The binder, a nanobody, covered a patch of β-strands and adjoining loops on an exosome protein from an unclassified Nitrosopumilus, where aromatic side chains lay among lysines and other polar residues. Every structure and binding outcome described here was computed, not measured.

Target sequence: MNVVLEIGTKNYLDDLLCIKKHLSHMETLVGCHASYTLSEPSSKFGWTFFKLEFKSNLQISISEKFSDTLLKYQLNDESQTFAKFMGDYFLSRGCNVKINPVN

Starting nanobody, numbered sequentially along the chain: QVQLQESGGGVVGPGGSLRLACAFSGRSASRYSVAWFRQTPGEERDFVAAILGTANFLSYGDFVEGRFTITRDNAKNTVNLQMNFLKPEDTADYYCAAEDLSDDDPDARYWGQGTQVTVSS

Predicted structure:
């Protein structure tokens, strides 16, 4: 089952470019290619939302590469732990988005 | 056809609490991003709080200052606004609004009829 995160933003065009750039860097870091998809955006109440789906190879590779960091979050839910990590990763790279797991 | 009905308004003293409910009929509240707005006579409506997207992102107006909490109650098919530490400035008509998660039409917003909150000094 692929991991799906929902991304919320008030600056869609800038944040989309930021997300794409840093996903490309992450794939290079962990040795994956074309292993994620981004949905079309939808706007509600002034926020824009889109979904980021990780193929299992990418999610596993990220989790293995950053296993020590992921353990430090100490969350009981693997989906929430991965979402928290990816949110912090994007924020540290200047992508000011909110990220939550869908499932 | 979804319909929204607010409840829980009333009169309370400063520092008091009220819990507003936005009840959905016709469809599940989980299909919608939901927001609360408030309005005083002669003014535009102000954004209060929202629970947004498939993953339930939360957003609050600056004036909330941590005093209000928006939640879903799937068992009762409601979206609730817990309001604590109420101030006279919070006196207003409170409205819930819903936008369908699967519909990108920006004009497809549904409104309730409102519930009055009065915080007497």
């Amino acid at each position: 089952m692929n991991v799906v995160l929902e991304i919320g933003t008030k600056n869609y065009l800038d944040d989309l470019l930021c997300i794409k750039k840093h996903l490309s860097h992450m794939e290079t870091l962990v040795g994956c290619h074309a292993s994620y998809t981004l949905s079309e955006p939808s706007s509600k109440f002034g926020w824009t939302f889109f979904k980021l789906e990780f193929k299992s190879n990418l999610q596993i590779s990220i989790s293995e590469k950053f296993s020590d960091t992921l353990l430090k979050y100490q969350l009981n839910d693997e989906s929430q732990t991965f979402a928290k990590f990816m949110g912090d990763y994007f924020l540290s790279r200047g992508c000011n988005v909110k990220i939550n797991p869908v499932n | 056809q979804v319909q929204l009905q607010e409840s829980g308004g009333g009169v309370v003293g400063p520092g008091g609490s009220l819990r507003l409910a936005c009840a959905f009929s016709g469809r599940s509240a989980s299909r919608y991003s939901v927001a609360w707005f408030r309005q005083t006579p002669g003014e535009e409506r102000d954004f209060v709080a929202a629970i947004l997207g498939t993953a339930n992102f939360l957003s609050y107006g600056d004036f909330v200052e941590g005093r209000f909490t928006i939640t879903r109650d799937n068992a009762k098919n409601t979206v609730n606004l817990q309001m604590n530490f109420l101030k006279p400035e919070d006196t207003a008509d409170y409205y819930c609004a819903a936008e369908d998660l699967s519909d990108d039409d920006p004009d497809a917003r549904y409104w309730g009829q409102g519930t009055q909150v009065t915080v007497s000094s």

The target's Phe45 projected from a loop into a cluster formed by binder Ser33, Ala35, Phe37, Leu52, Ala97, Glu99 and Arg109. CDR3 also met the neighbouring target Lys44, while CDR2 lay across the strands carrying target Glu6, Trp47, Phe49, Lys98 and Asn100.

The first variant combined F57L and E99D. Binder Phe57 had rested on target Glu6, Ile7, Phe49 and residues 98 to 100, and binder Glu99 had contacted target Lys44 and Phe45, hydrogen-bonding to the latter's backbone. The pair ranked worse than the start. Leucine kept only target Phe49 and Lys98, and aspartate, probably too short, lost the hydrogen bond. Either change could have been responsible.

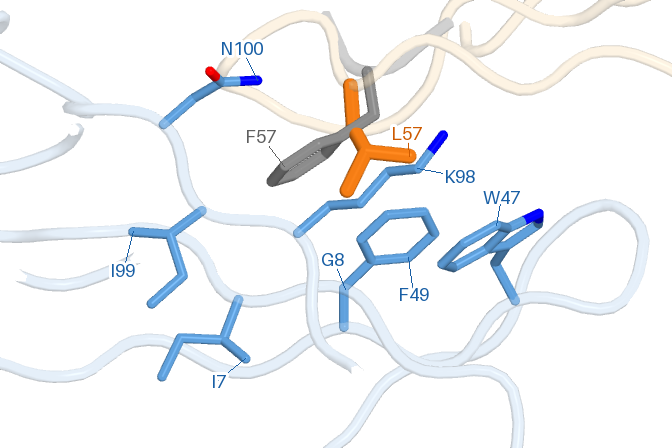
F57L near target Phe49, Lys98 and Asn100, with the old side chain gray, the new one orange and target residues blue. Each close-up shows one of several predicted models, with close polar atoms joined by dashes; only those that persist from model to model count as bonds in the text.

S59N altered a CDR2 serine that lay against target Trp47. It was predicted to be tolerated, with no clear gain, and was not kept. Asparagine added a hydrogen bond to target Lys98, but binder Ala55 stopped packing against target Glu6.

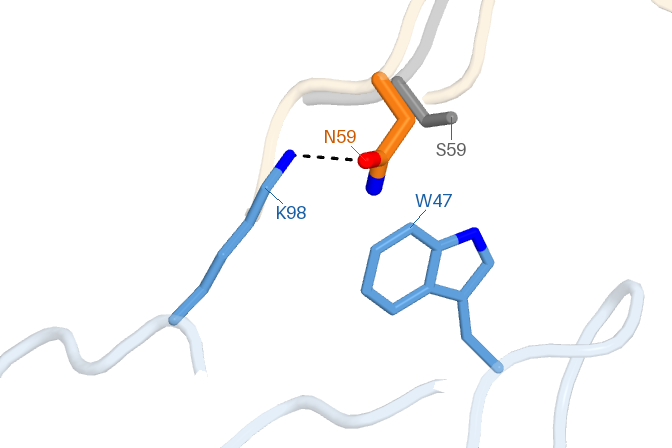
S59N with target Trp47 and Lys98.

R109N shortened the CDR3 arginine that flanked target Phe45. The variant scored far below the working design, still the starting sequence, and could not be placed reliably. Arginine's long side chain may have covered the ring in a way asparagine could not.

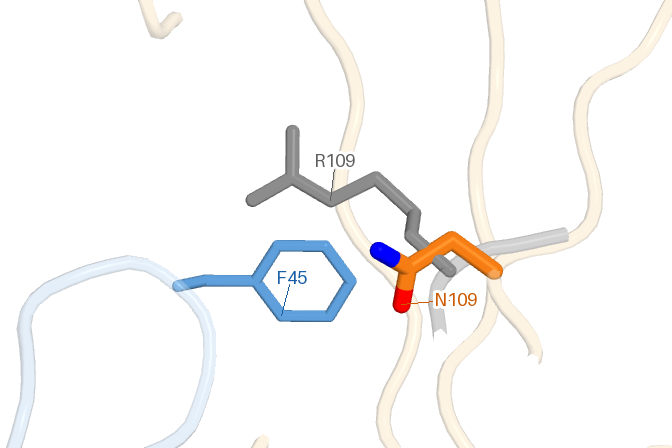
R109N beside target Phe45.

A97L enlarged another neighbour of target Phe45, and this ranked worse. Leucine still touched the ring, but binder Arg109 lost it and binder Glu99 lost its hydrogen bond, suggesting that the extra bulk crowded the pocket.

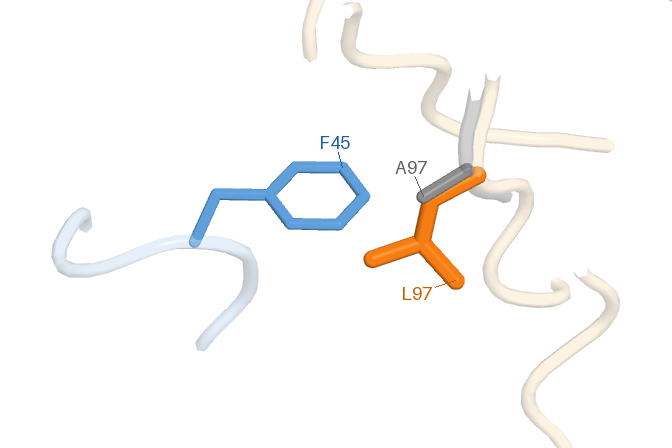
A97L beside target Phe45.

L52Y came with D104G. Binder Leu52 had touched target Phe45, Trp47 and Phe49, whereas Asp104 in CDR3 had no consistent partner. Together they were predicted to be severely damaging, leaving no dependable binding mode. Tyrosine may have been too large among those rings, although glycine could also have loosened CDR3.

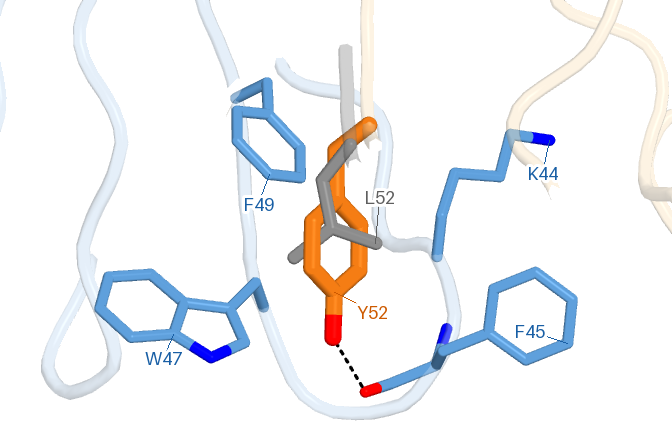
L52Y with target Lys44, Phe45, Trp47 and Phe49.

F57T and E99Y replaced the binder's ring over the strands and its glutamate beside target Lys44 and Phe45. The result scored below the working design. Threonine touched target Trp47 and Lys98, and tyrosine stayed by Lys44 and Phe45 without the hydrogen bond. The nanobody shifted, bringing its Phe47 and Ala50 onto target Phe45 and drawing its Ser33 away, which apparently made a poorer fit.

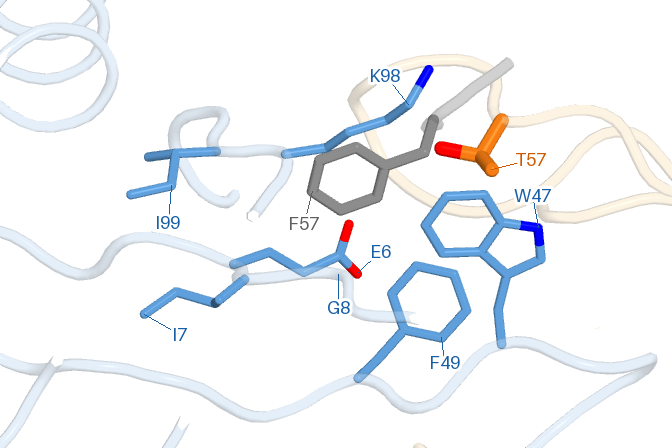
F57T with target residues including Trp47, Phe49 and Lys98.

A55S was paired with E99R. Binder Ala55 had made backbone hydrogen bonds to target Glu6 and Asn100, and binder Glu99 had sat by target Lys44 and Phe45. This combination ranked worse, even though serine added side-chain hydrogen bonds to both its partners and binder Asp103 gained a salt bridge to target Lys44. Arginine lost the bond to Phe45 and put a positive charge near that lysine, making it the likelier cause.

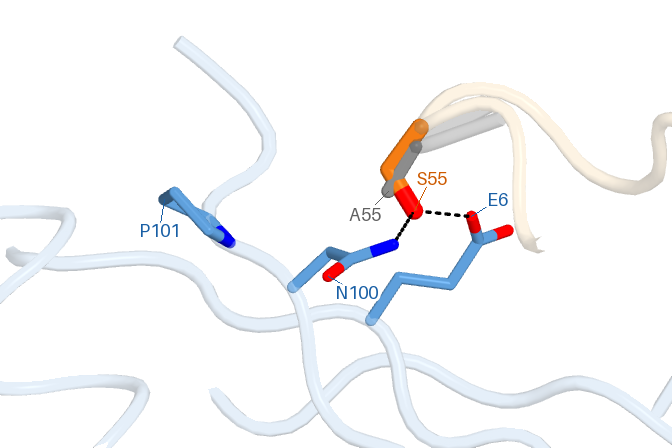
A55S with target Glu6, Asn100 and Pro101.

G53F put a ring on a CDR2 glycine that had only grazed target Glu6 and Phe49. It ranked far worse, and no convincing complex emerged. There may have been no room for the ring, or the loop may have needed glycine's backbone freedom.

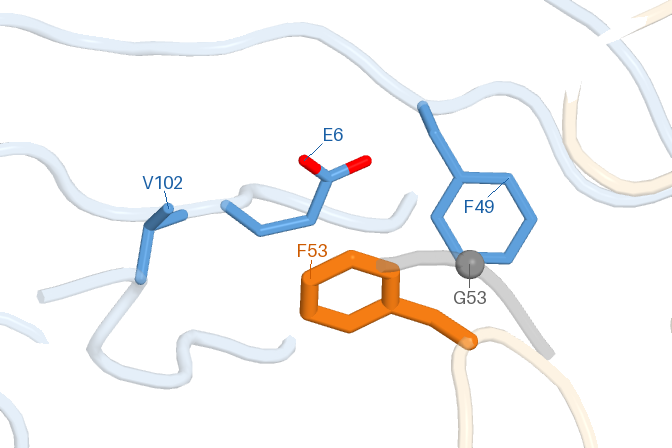
G53F with target Glu6, Phe49 and Val102.

F57S removed, on its own, the binder ring spanning target Glu6, Phe49 and residues 98 to 100. The variant scored level with the working design and was not adopted. Serine merely brushed the target, and binder Ala55 lost its hydrogen bond to target Asn100. The ring's broad contact evidently counted for little, which pointed to binder position 99 as the probable trouble in the earlier pairs.

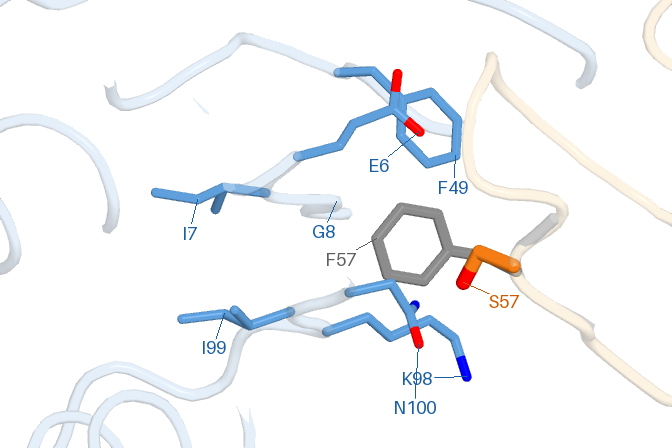
F57S with target residues including Glu6, Phe49, Lys98 and Asn100.

D103R and R109K changed an aspartate in faint contact with target Lys44 and the arginine against target Phe45. The prediction was that they were damaging. Binder Arg103 made a backbone hydrogen bond to Lys44, and binder Lys109 still met Phe45, so the contacts gave no clear explanation.

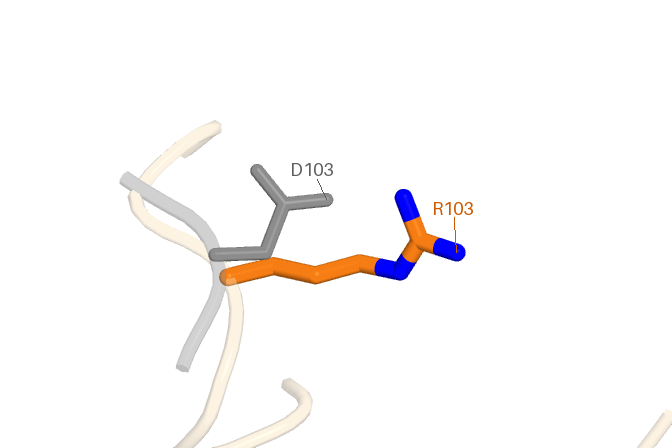
D103R, with no target residue near enough to be drawn.

S59F put a ring in place of the serine against target Trp47. This ranked better and became the working design. Phenylalanine kept Trp47 and also lay against target Lys98. Since asparagine had reached that lysine without benefit, the gain probably came from burying nonpolar surface against the tryptophan and the lysine's hydrocarbon stem.

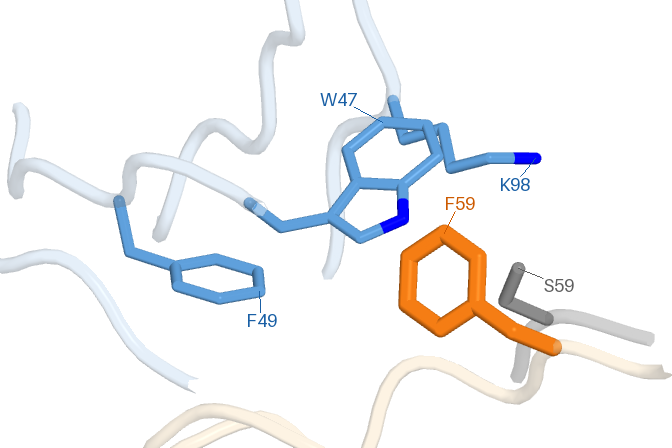
S59F with target Trp47, Phe49 and Lys98.

On that background, L52F and D104L changed the leucine among target Phe45, Trp47 and Phe49 and an aspartate now just brushing target Ser42. They scored far below the working design, with no trustworthy pose. Crowding at binder position 52 was again plausible, though not isolated.

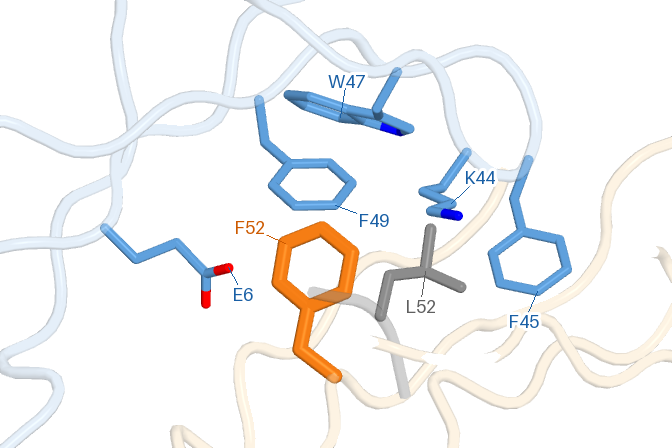
L52F with target residues including Phe45, Trp47 and Phe49.

L52W and D104M revisited the same sites, by the target's aromatic cluster and its Ser42. This pair also ranked far worse and gave no reliable complex. Every aromatic tried at binder position 52 had fared alike, whatever accompanied it at 104, suggesting that leucine already filled the space.

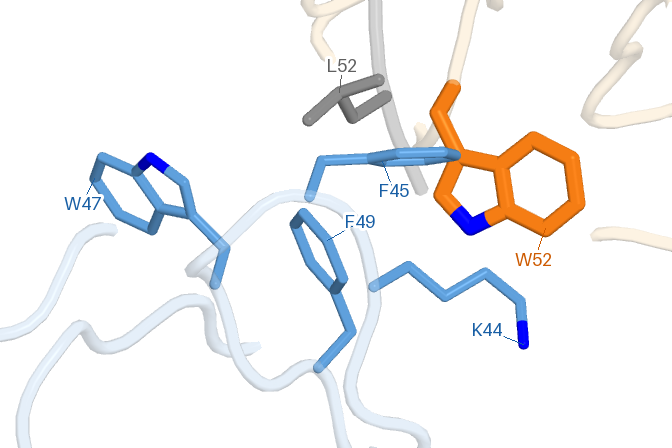
L52W with target Lys44, Phe45, Trp47 and Phe49.

R109Y swapped the arginine beside target Phe45 for a ring. It was predicted to be highly damaging, and the nanobody's placement became uncertain. With asparagine equally poor, the site seemed to need a long, flexible and perhaps positive side chain.

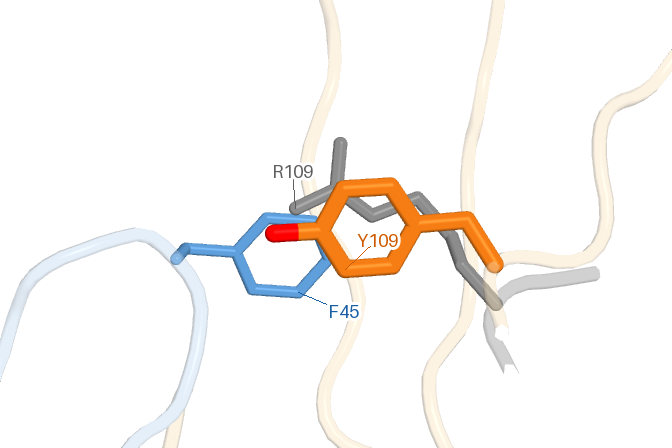
R109Y beside target Phe45.

F57G and A97D removed the binder's ring over the strands and charged the alanine against target Phe45. The variant ranked far worse, without a credible pose. As serine had been tolerated at binder position 57, burying a carboxylate against Phe45 was the stronger suspect, though glycine may have unsettled CDR2.

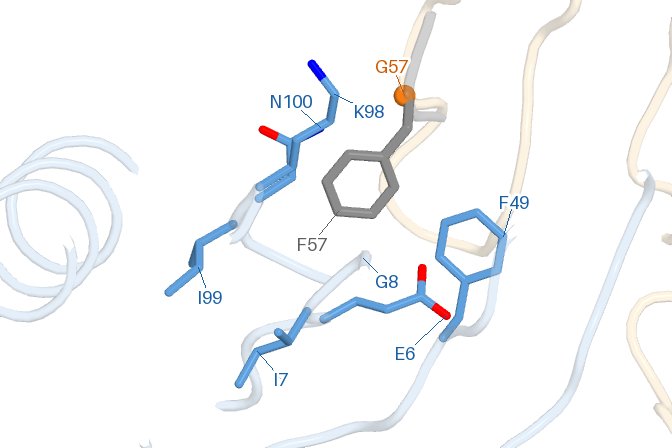
F57G laid onto the earlier design's pose, with target residues including Glu6, Phe49 and Lys98.

T54H was made with D104N. Binder Thr54 had a backbone hydrogen bond to target Glu6 and lay against target Lys51, while binder Asp104 scarcely reached target Ser42. The pair scored above the working design and was kept. Histidine preserved threonine's contacts, and asparagine settled against Ser42. Losing a charge may have let CDR3 sit closer, but neither substitution was tested alone.

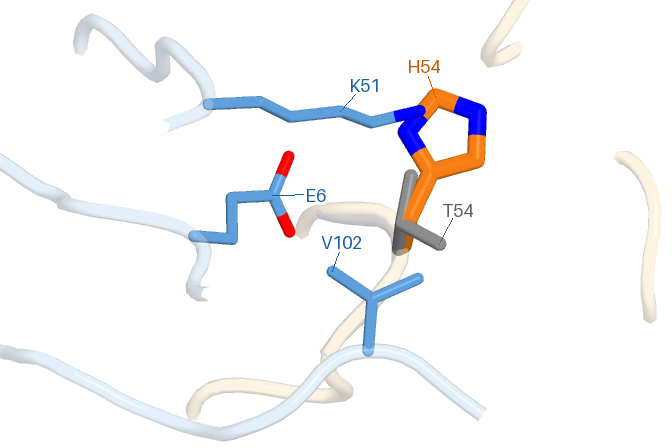
T54H with target Glu6, Lys51 and Val102.

The best design therefore carried T54H, S59F and D104N, and ranked far better than the start. Its interface was confidently predicted, with binder Phe59 also reaching target Phe49 and the backbone of binder Asp103 hydrogen-bonding to target Lys44.

Final sequence: QVQLQESGGGVVGPGGSLRLACAFSGRSASRYSVAWFRQTPGEERDFVAAILGHANFLFYGDFVEGRFTITRDNAKNTVNLQMNFLKPEDTADYYCAAEDLSDNDPDARYWGQGTQVTVSS

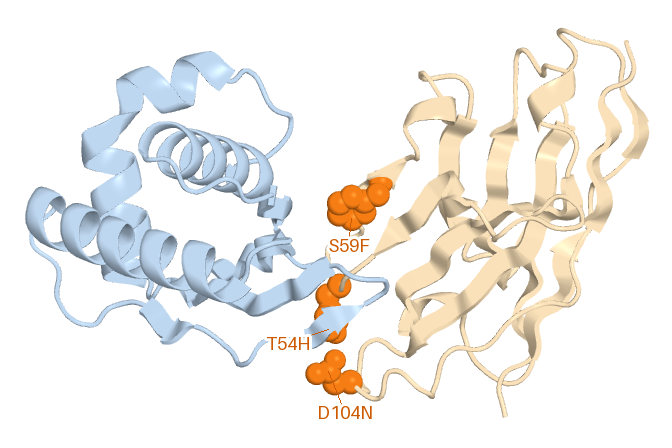
The final complex, with the target pale blue, the binder pale orange and the side chains changed by T54H, S59F and D104N as orange spheres.

Overall, the predictions favored a snug pocket around target Phe45, with a small, uncharged binder residue at 97, leucine at 52, arginine at 109, and a glutamate at 99 long enough to reach the target backbone. On the strands, they favored an aromatic residue at binder position 59 against target Trp47 and Lys98, and glycine at 53 leading into the CDR2 backbone that bonded to target Glu6 and Asn100. Histidine at 54 and asparagine at 104 were favored as a pair, while position 57 could do without its ring. The changes to avoid were added bulk at binder positions 52, 53 and 97, replacement of Arg109 or Glu99 and, less certainly, a buried charge against target Phe45 or a positive side chain beside target Lys44.